Q: The target is L-rhamnose mutarotase: MKRVAQVIRVRPEKLDEYRELHRNVPQPVLDTLRRCHIANYSIHLLGDRLFSYFEYHGDDLAADLARMAADEHTREWWERTDPCQQPVEEAAPGDWWTPMEQVFLME

The starting nanobody, numbered sequentially, is: EVQLVESGGGLVQPGRSLTLSCAASGFTFSNRVMGWYRQAPGKQRELVAAIEGDRTIYADSVKGRFTISRDNAKNSIYLQMNSLRPEDTALYYCAAYKGALSGLYWGQGTQVTVSS

The two are predicted to dock like this:
């Protein structure tokens, strides 16, 4: 099992749209996340920063992400959410969400 | 600015081979998850193959016939397609991942047509 935490910024003019989108995430998008062994997926907002956390329970994260990216509903969803976001200044060129270091764990 | 440029598509007879190429720029190429997807008219886009470092992933329908590879010195990935079948006819897209649970960067695609 892998724990993944990431950070990105929300564009200020898109914040209300971002919140509204996440009031009713389409079921096919949620179904795809479950098929790809994603669990306990949450997104948290502070100021203009979004912090996501999820757990991965599969055997090959890259493979599951590659299959997820083929799903039409998921691609359409990202076309709506990605324009509301922008990378943090620390992000490498071409990256979107920036991975965060885990500095503590209590199971 | 991220750019993905596919090449190598064309018309071929069943049983023949083609090699697709994708040249990438605008991001750190090493260890970026990259992939080939295809879309036939009236069908949904589907994963063909993906590569992360040296690890490769294939759709069941192409396993044993197609090989994805990468050349970090040329910032390129390739798809060697052997034993082509009419059902392999599609627009083939190169893709690069932005990160986990994010959208992808897509090329414009290269057409592969397998017909007598």
């Amino acid at each position: 099992m892998k724990r993944v935490a990431q950070v990105i910024r929300v564009r200020p003019e898109k914040l209300d749209e971002y919140r509204e989108l996440h009031r009713n995430v389409p079921q096919p998008v949620l179904d795809t996340l479950r098929r790809c062994h994603i669990a306990n997926y949450s997104i948290h907002l502070l100021g203009d920063r979004l912090f996501s956390y999820f757990e991965y329970h599969g055997d090959d994260l890259a493979a599951d992400l590659a299959r997820m990216a083929a799903d039409e509903h998921t691609r359409e969803w990202w076309e709506r959410t990605d324009p509301c976001q922008q990378p943090v200044e620390e992000a490498a060129p071409g990256d979107w969400w920036t991975p965060m270091e885990q500095v503590f764990l209590m199971e | 600015e991220v750019q993905l440029v596919e090449s190598g598509g064309g018309l071929v007879q069943p049983g023949r081979s083609l090699t697709l190429s994708c040249a990438a720029s605008g991001f750190t190429f090493s260890n970026r998850v990259m992939g080939w997807y295809r879309q036939a008219p009236g069908k949904q886009r589907e994963l063909v193959a993906a590569i992360e470092g040296d690890r490769t992933i294939y759709a069941d329908s192409v396993k044993g016939r197609f090989t994805i590879s990468r050349d970090n010195a040329k910032n390129s990935i390739y798809l060697q397609m052997n034993s082509l079948r009419p059902e392999d006819t599609a627009l083939y897209y190169c893709a690069a991942y932005k990160g986990a649970l994010s959208g992808l960067y897509w090329g414009q695609g290269t057409q592969v047509t397998v017909s007598s």

A: All structures and binding outcomes here are computational estimates, and none has been measured.

Q: Is a binder with arginine 55 to tyrosine and tyrosine 58 to lysine predicted to be better, worse or the same?

A: About the same, so the starting design remains the incumbent, the best so far. In CDR2, Tyr55 replaces a salt bridge to the target's Asp60 with a hydrogen bond and packing, which may compensate. Position 58 has no steady contact as tyrosine and only grazes the target's Arg67 as lysine.

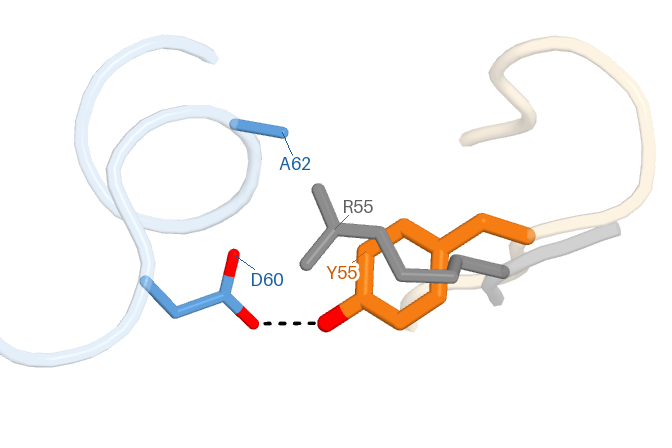
Arginine 55 to tyrosine near the target's Asp60 and Ala62, with the old side chain gray, the new orange and target residues blue. Dashes in these pictures mark polar contacts in a single prediction; the description keeps to bonds found in a majority of the models.

Q: Do lysine 98 to serine and serine 102 to leucine cost any binding?

A: Yes, the predicted loss is large. In the incumbent's CDR3, Lys98 forms a salt bridge with the target's Asp82 and a backbone hydrogen bond with its Trp96, against which both original residues rest. The variant cannot be placed reliably, so its contacts offer no explanation.

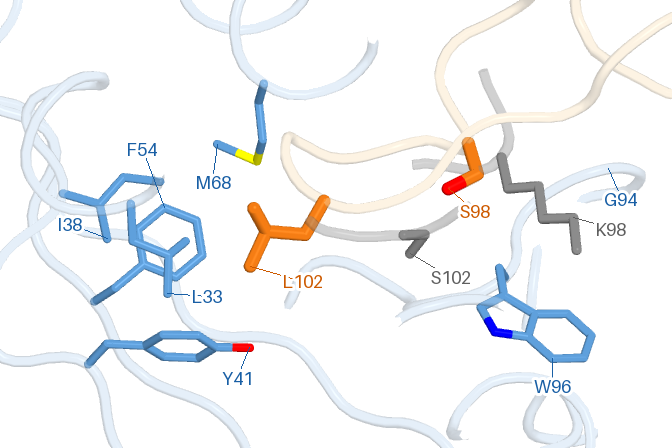
Lysine 98 to serine and serine 102 to leucine, with target residues including Gly94 and Trp96.

Q: Is tyrosine 97 to isoleucine likely to harm binding?

A: No, it is predicted to help, and this becomes the incumbent. Tyr97 in CDR3 lies against the target's helical Leu65, Ala66 and Ala69, whereas isoleucine keeps only Leu65. However, the binder's Val33 now reaches the target's Ala62, and its Ala100 reaches Leu65. The smaller side chain may let its neighbours settle against the helix.

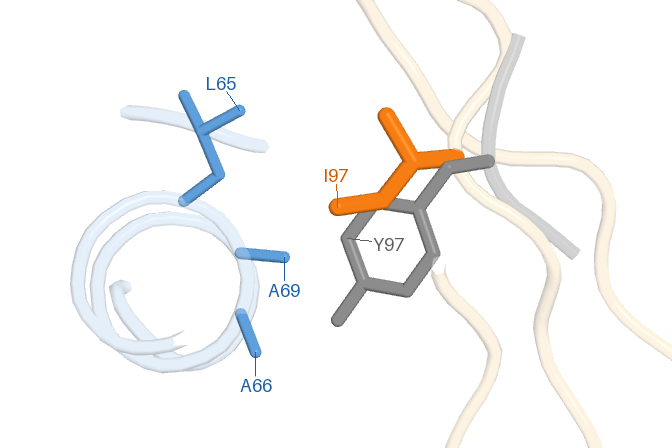
Tyrosine 97 to isoleucine beside the target's Leu65, Ala66 and Ala69.

Q: With isoleucine 97 to methionine and lysine 98 to methionine, would the binder hold on more firmly?

A: No, about as firmly in the prediction, and the incumbent stays. Met97 still meets the target's Leu65. Met98 loses the salt bridge but keeps the backbone bond to the target's Trp96 and touches its Gly94 and Asp95. A new hydrogen bond from the binder's Ser102 to the target's Asp82 may offset the loss.

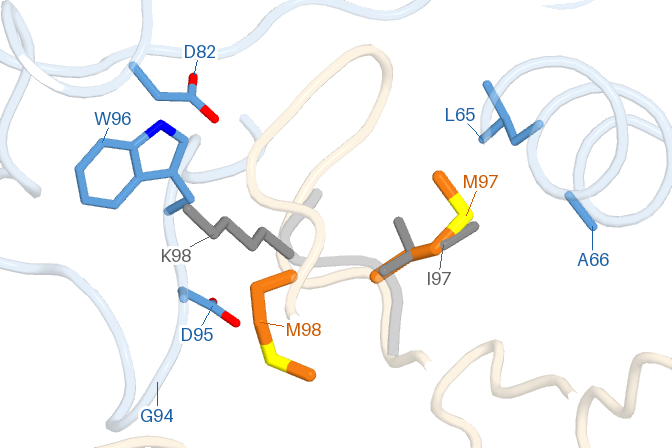
Isoleucine 97 and lysine 98 to methionine, with the target's Leu65, Asp82 and Trp96.

Q: Assume glutamate 52 to leucine, arginine 55 to asparagine and isoleucine 97 to tyrosine. Is binding predicted to drop?

A: Yes, it is. Leu52 keeps contact with the target's Ala62 and removes a like charge near its Asp60, but Asn55 gives up the salt bridge to that aspartate. Tyr97 meets the target's Ala69 instead of Leu65. Undoing the earlier gain at 97 may contribute, though this trial cannot apportion blame.

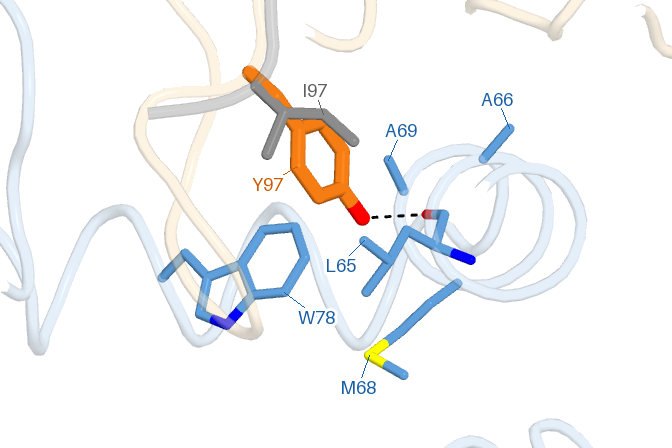
Isoleucine 97 to tyrosine near the target's Leu65, Ala69 and Trp78.

Q: Are arginine 32 to tyrosine, alanine 100 to glycine and serine 102 to leucine tolerated without loss of affinity?

A: No, predicted affinity falls sharply. In CDR1, Tyr32 reduces a salt bridge with the target's Asp95 to a hydrogen bond. Gly100 largely lets go of the target's Gln6, Phe54 and Leu65. Leu102 lodges against the target's Trp78 and Trp97, while the binder's Lys98 loses its hold on Asp82 and Trp96. Any of these could matter.

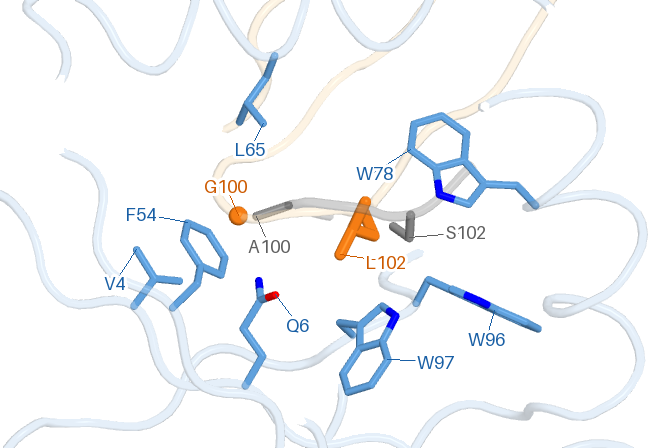
Alanine 100 to glycine and serine 102 to leucine, with the target's Phe54, Trp78 and Trp97.

Q: How do arginine 55 to tyrosine and serine 102 to isoleucine compare with the incumbent?

A: They are predicted to be far worse. Tyr55 again hydrogen-bonds to the target's Asp60. Ile102 touches the target's Trp97 as well as Trp96, but the binder's Gly103 loses its backbone hydrogen bond to the target's Asp82. Since Tyr55 appears in an earlier neutral trial, suspicion falls on Ile102.

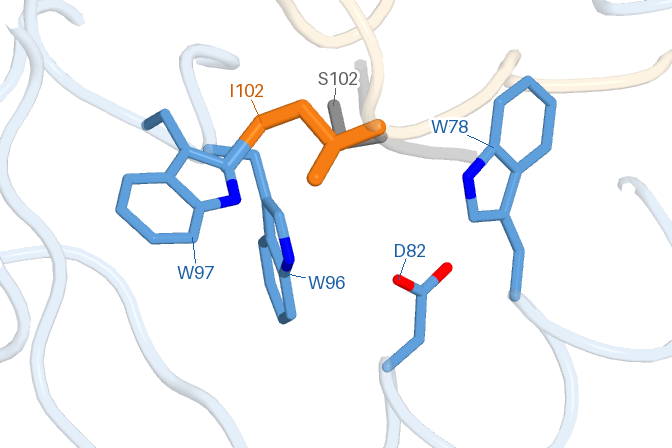
Serine 102 to isoleucine among the target's Trp78, Asp82, Trp96 and Trp97.

Q: Does serine 102 to isoleucine alone cost anything?

A: Yes, a great deal of predicted binding, so this substitution suffices to do the damage. The same contact with the target's Trp97 appears and the same bond to its Asp82 disappears. A bulky, branched side chain probably keeps the binder's loop from seating as it does with serine.

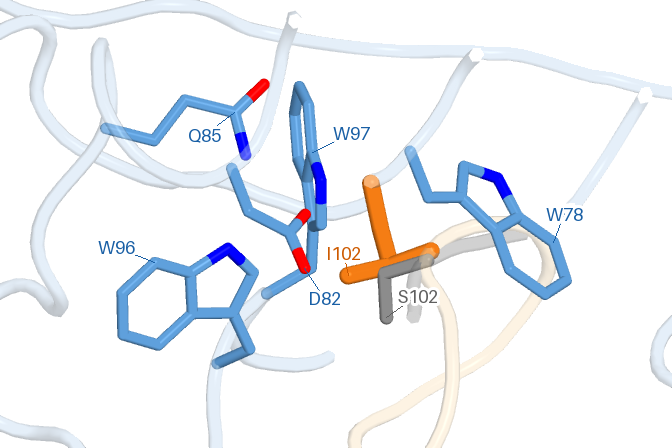
Serine 102 to isoleucine, with the target's Asp82, Gln85, Trp96 and Trp97.

Q: Are lysine 98 to tyrosine and glycine 103 to arginine likely to be harmful?

A: Yes, binding is expected to weaken. Tyr98 leaves the target's Asp82 and Trp96 for its Asp95. Arg103 picks up both abandoned partners, with a salt bridge to Asp82 replacing glycine's backbone bond, but the binder's Ala100 loses the target's Phe54 and Leu65. Supplying the charge from another position apparently does not preserve the loop's fit.

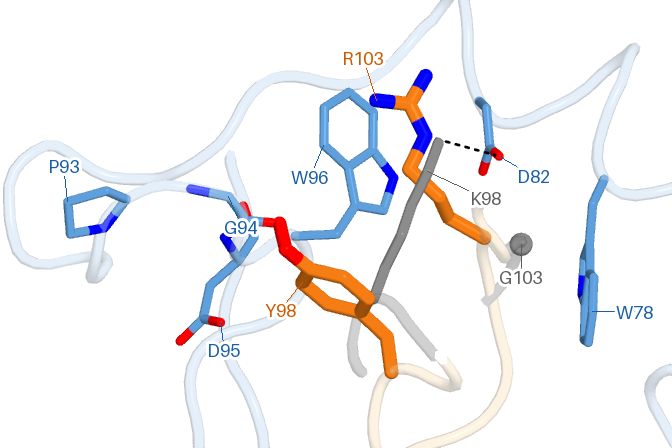
Lysine 98 to tyrosine and glycine 103 to arginine near the target's Asp82, Asp95 and Trp96.

Q: Would isoleucine 57 to alanine, glycine 99 to isoleucine and leucine 101 to tryptophan give a firmer hold?

A: No, the modelled hold is much weaker. Ala57 keeps the target's Ala63, and Ile99 only brushes its Gln6. Leu101 occupies a hydrophobic pocket formed by the target's Leu33, Ile38, Tyr41, Phe54 and Met68. Tryptophan finds new partners there but loses Ile38 and Phe54, and the binder's Lys98 loses its backbone bond. The ring may be too large, though its effect is not isolated.

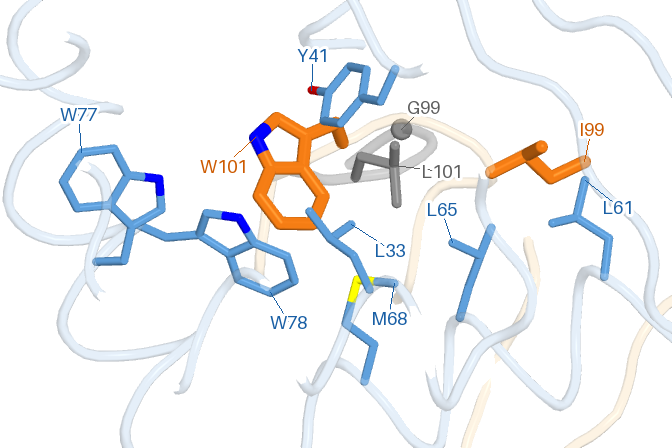
Glycine 99 to isoleucine and leucine 101 to tryptophan, with the target's Leu33, Tyr41, Met68 and Trp78.

Q: Suppose we introduce valine 33 to isoleucine, lysine 98 to arginine and leucine 104 to asparagine. Does predicted binding drop?

A: No, it rises, and all three enter the incumbent. Ile33 keeps the target's Ala62, Arg98 keeps its Asp82 and Trp96, and Asn104 only skims its Ala69 and Trp78, which leucine lies against. Elsewhere the binder gains packing with the target's Ala62, Ala66 and Met68 while losing some with Leu33 and Leu65. These contacts single out no cause.

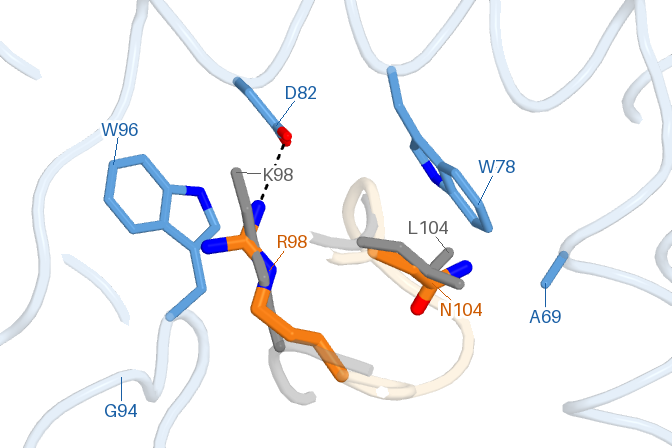
Lysine 98 to arginine and leucine 104 to asparagine, with the target's Ala69, Trp78, Asp82 and Trp96.

Q: Are isoleucine 97 to tyrosine and alanine 100 to serine tolerated?

A: Yes, computed affinity is about unchanged, and neither is kept. Tyr97 rests on the target's Leu65, which Ile97 now scarcely reaches. Ser100 retains the target's Phe54, loses its Met68 and makes a backbone hydrogen bond to its Gln6. Isoleucine's earlier advantage may therefore depend on its surroundings.

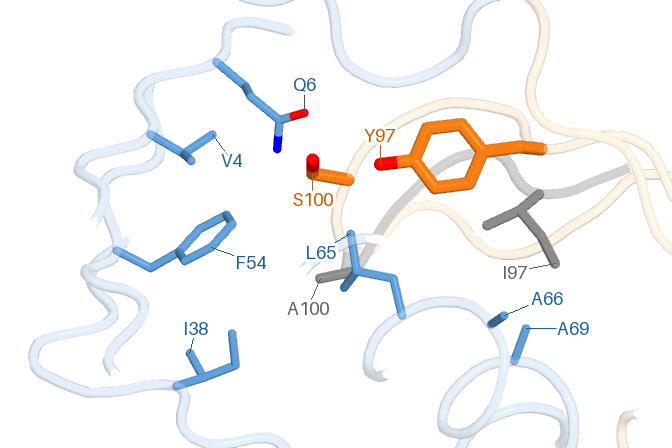
Isoleucine 97 to tyrosine and alanine 100 to serine near the target's Gln6, Phe54 and Leu65.

Q: Is a variant with arginine 98 to lysine, glycine 99 to histidine and alanine 100 to valine better, worse or the same?

A: Worse, by prediction. Lys98 touches the target's Trp96 without bridging to its Asp82, His99 finds no steady partner, and Val100 loses the target's Phe54 and Met68. Valine may be too bulky for alanine's place, but histidine could also disturb the loop.

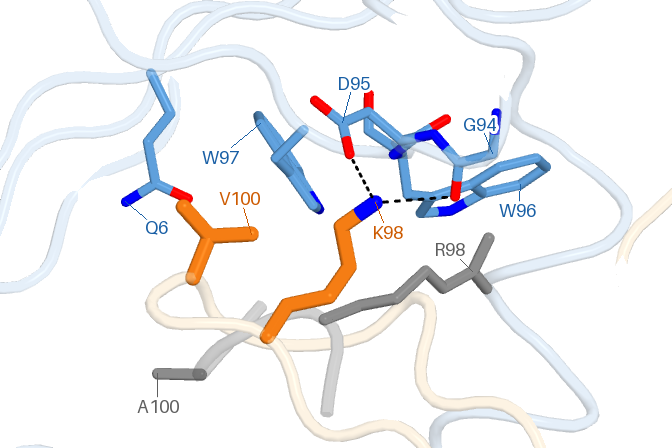
Arginine 98 to lysine and alanine 100 to valine near the target's Gln6 and Trp96, with the old binder overlaid on the new pose.

Q: Is there a cost to arginine 98 to lysine with alanine 100 to serine?

A: No, predicted binding holds, and the incumbent stands. Lys98 bridges to the target's Asp82 and bonds to the backbone of its Trp96, while Ser100 keeps the target's Phe54. This suggests that lysine alone does not explain the previous trial's loss.

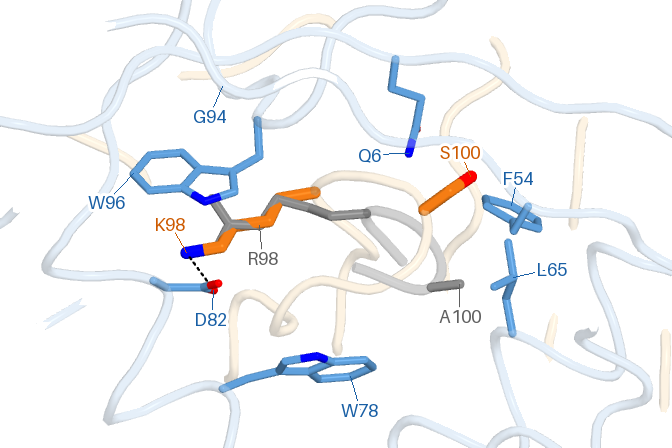
Arginine 98 to lysine and alanine 100 to serine, with the target's Phe54, Asp82 and Trp96.

Q: Are glycine 99 to phenylalanine and asparagine 104 to alanine likely to hurt?

A: No, they are predicted to improve binding, and both join the incumbent. Gly99 hardly touches the target, whereas Phe99 reaches the target's Val4 and Pro99. Ala104, like asparagine, makes little contact. The binder's Ala100 also regains its backbone bond to the target's Gln6, and Leu101 its contact with the target's Leu33. Covering hydrophobic surface with the ring is a plausible reason, although neither substitution is tested alone.

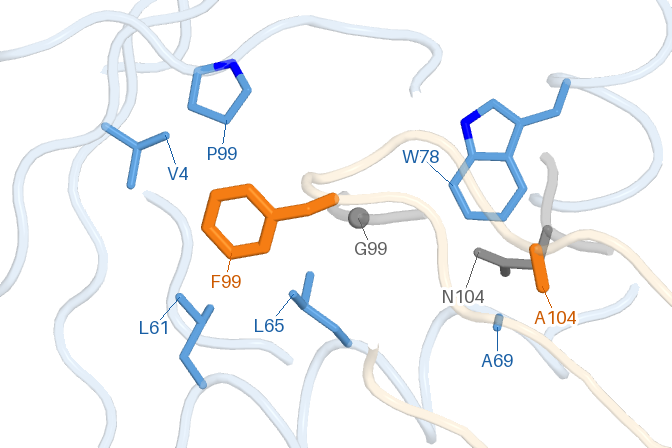
Glycine 99 to phenylalanine and asparagine 104 to alanine, with the target's Val4, Ala69 and Pro99.

Q: Would arginine 55 to asparagine make the binder hold more firmly?

A: No, the predicted hold is about the same, so arginine stays. Asn55 loses the salt bridge to the target's Asp60 and makes no steady contact in its place, which suggests that this bridge contributes little here.

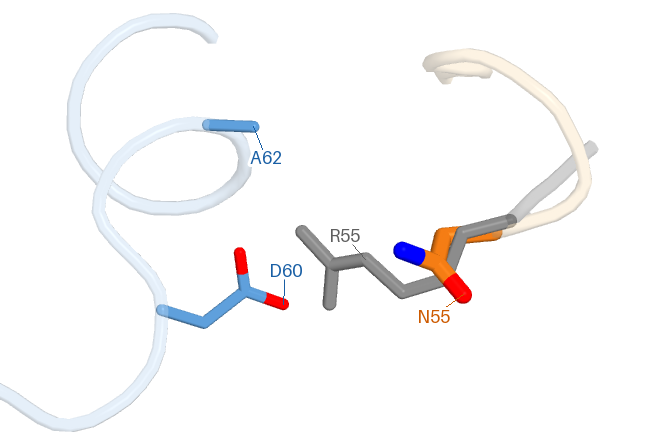
Arginine 55 to asparagine beside the target's Asp60 and Ala62.

Q: Which design comes out best overall?

A: The incumbent, with this sequence: EVQLVESGGGLVQPGRSLTLSCAASGFTFSNRIMGWYRQAPGKQRELVAAIEGDRTIYADSVKGRFTISRDNAKNSIYLQMNSLRPEDTALYYCAAIRFALSGAYWGQGTQVTVSS

It carries valine 33 to isoleucine, tyrosine 97 to isoleucine, lysine 98 to arginine, glycine 99 to phenylalanine and leucine 104 to alanine. Its predicted binding is far better than the start's, and its interface is modelled with confidence.

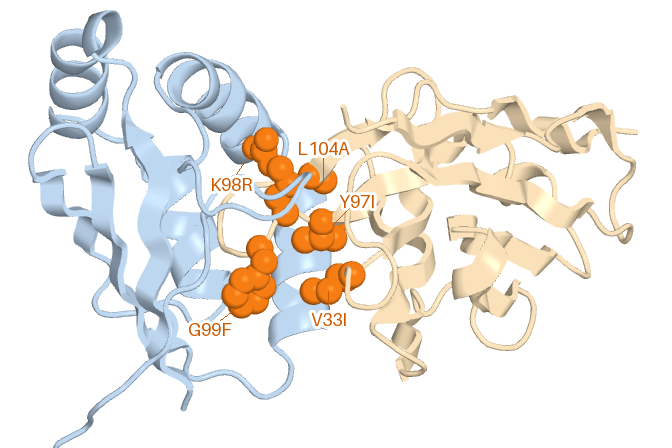
The whole final complex, with the target pale blue, the binder pale orange and side chains that differ from the start as orange spheres.

Q: What does this target want from a binder?

A: The predictions favor a closely fitted CDR3. That means arginine or lysine at 98 facing the target's Asp82 and Trp96, though methionine is tolerated in one pairing. It also means alanine or serine at 100 against the target's Phe54, and leucine at 101 in the hydrophobic pocket. Phenylalanine at 99, reaching the target's Val4 and Pro99, is favored together with alanine at 104, and isoleucine at 97 helps in at least one setting.

Around that loop, the binder's Ile33, Tyr37, Leu47 and Ile57 cover the target's alanine-rich helix, and its Arg32 pairs with the target's Asp95. The charge at binder position 55 appears dispensable.

Above all, the predictions favor keeping the binder's Ser102, since every variant with leucine or isoleucine there fares far worse. Glycine or valine at 100, tryptophan at 101, and tyrosine at 98 with arginine at 103 also look unfavorable, though that evidence comes only from combined substitutions.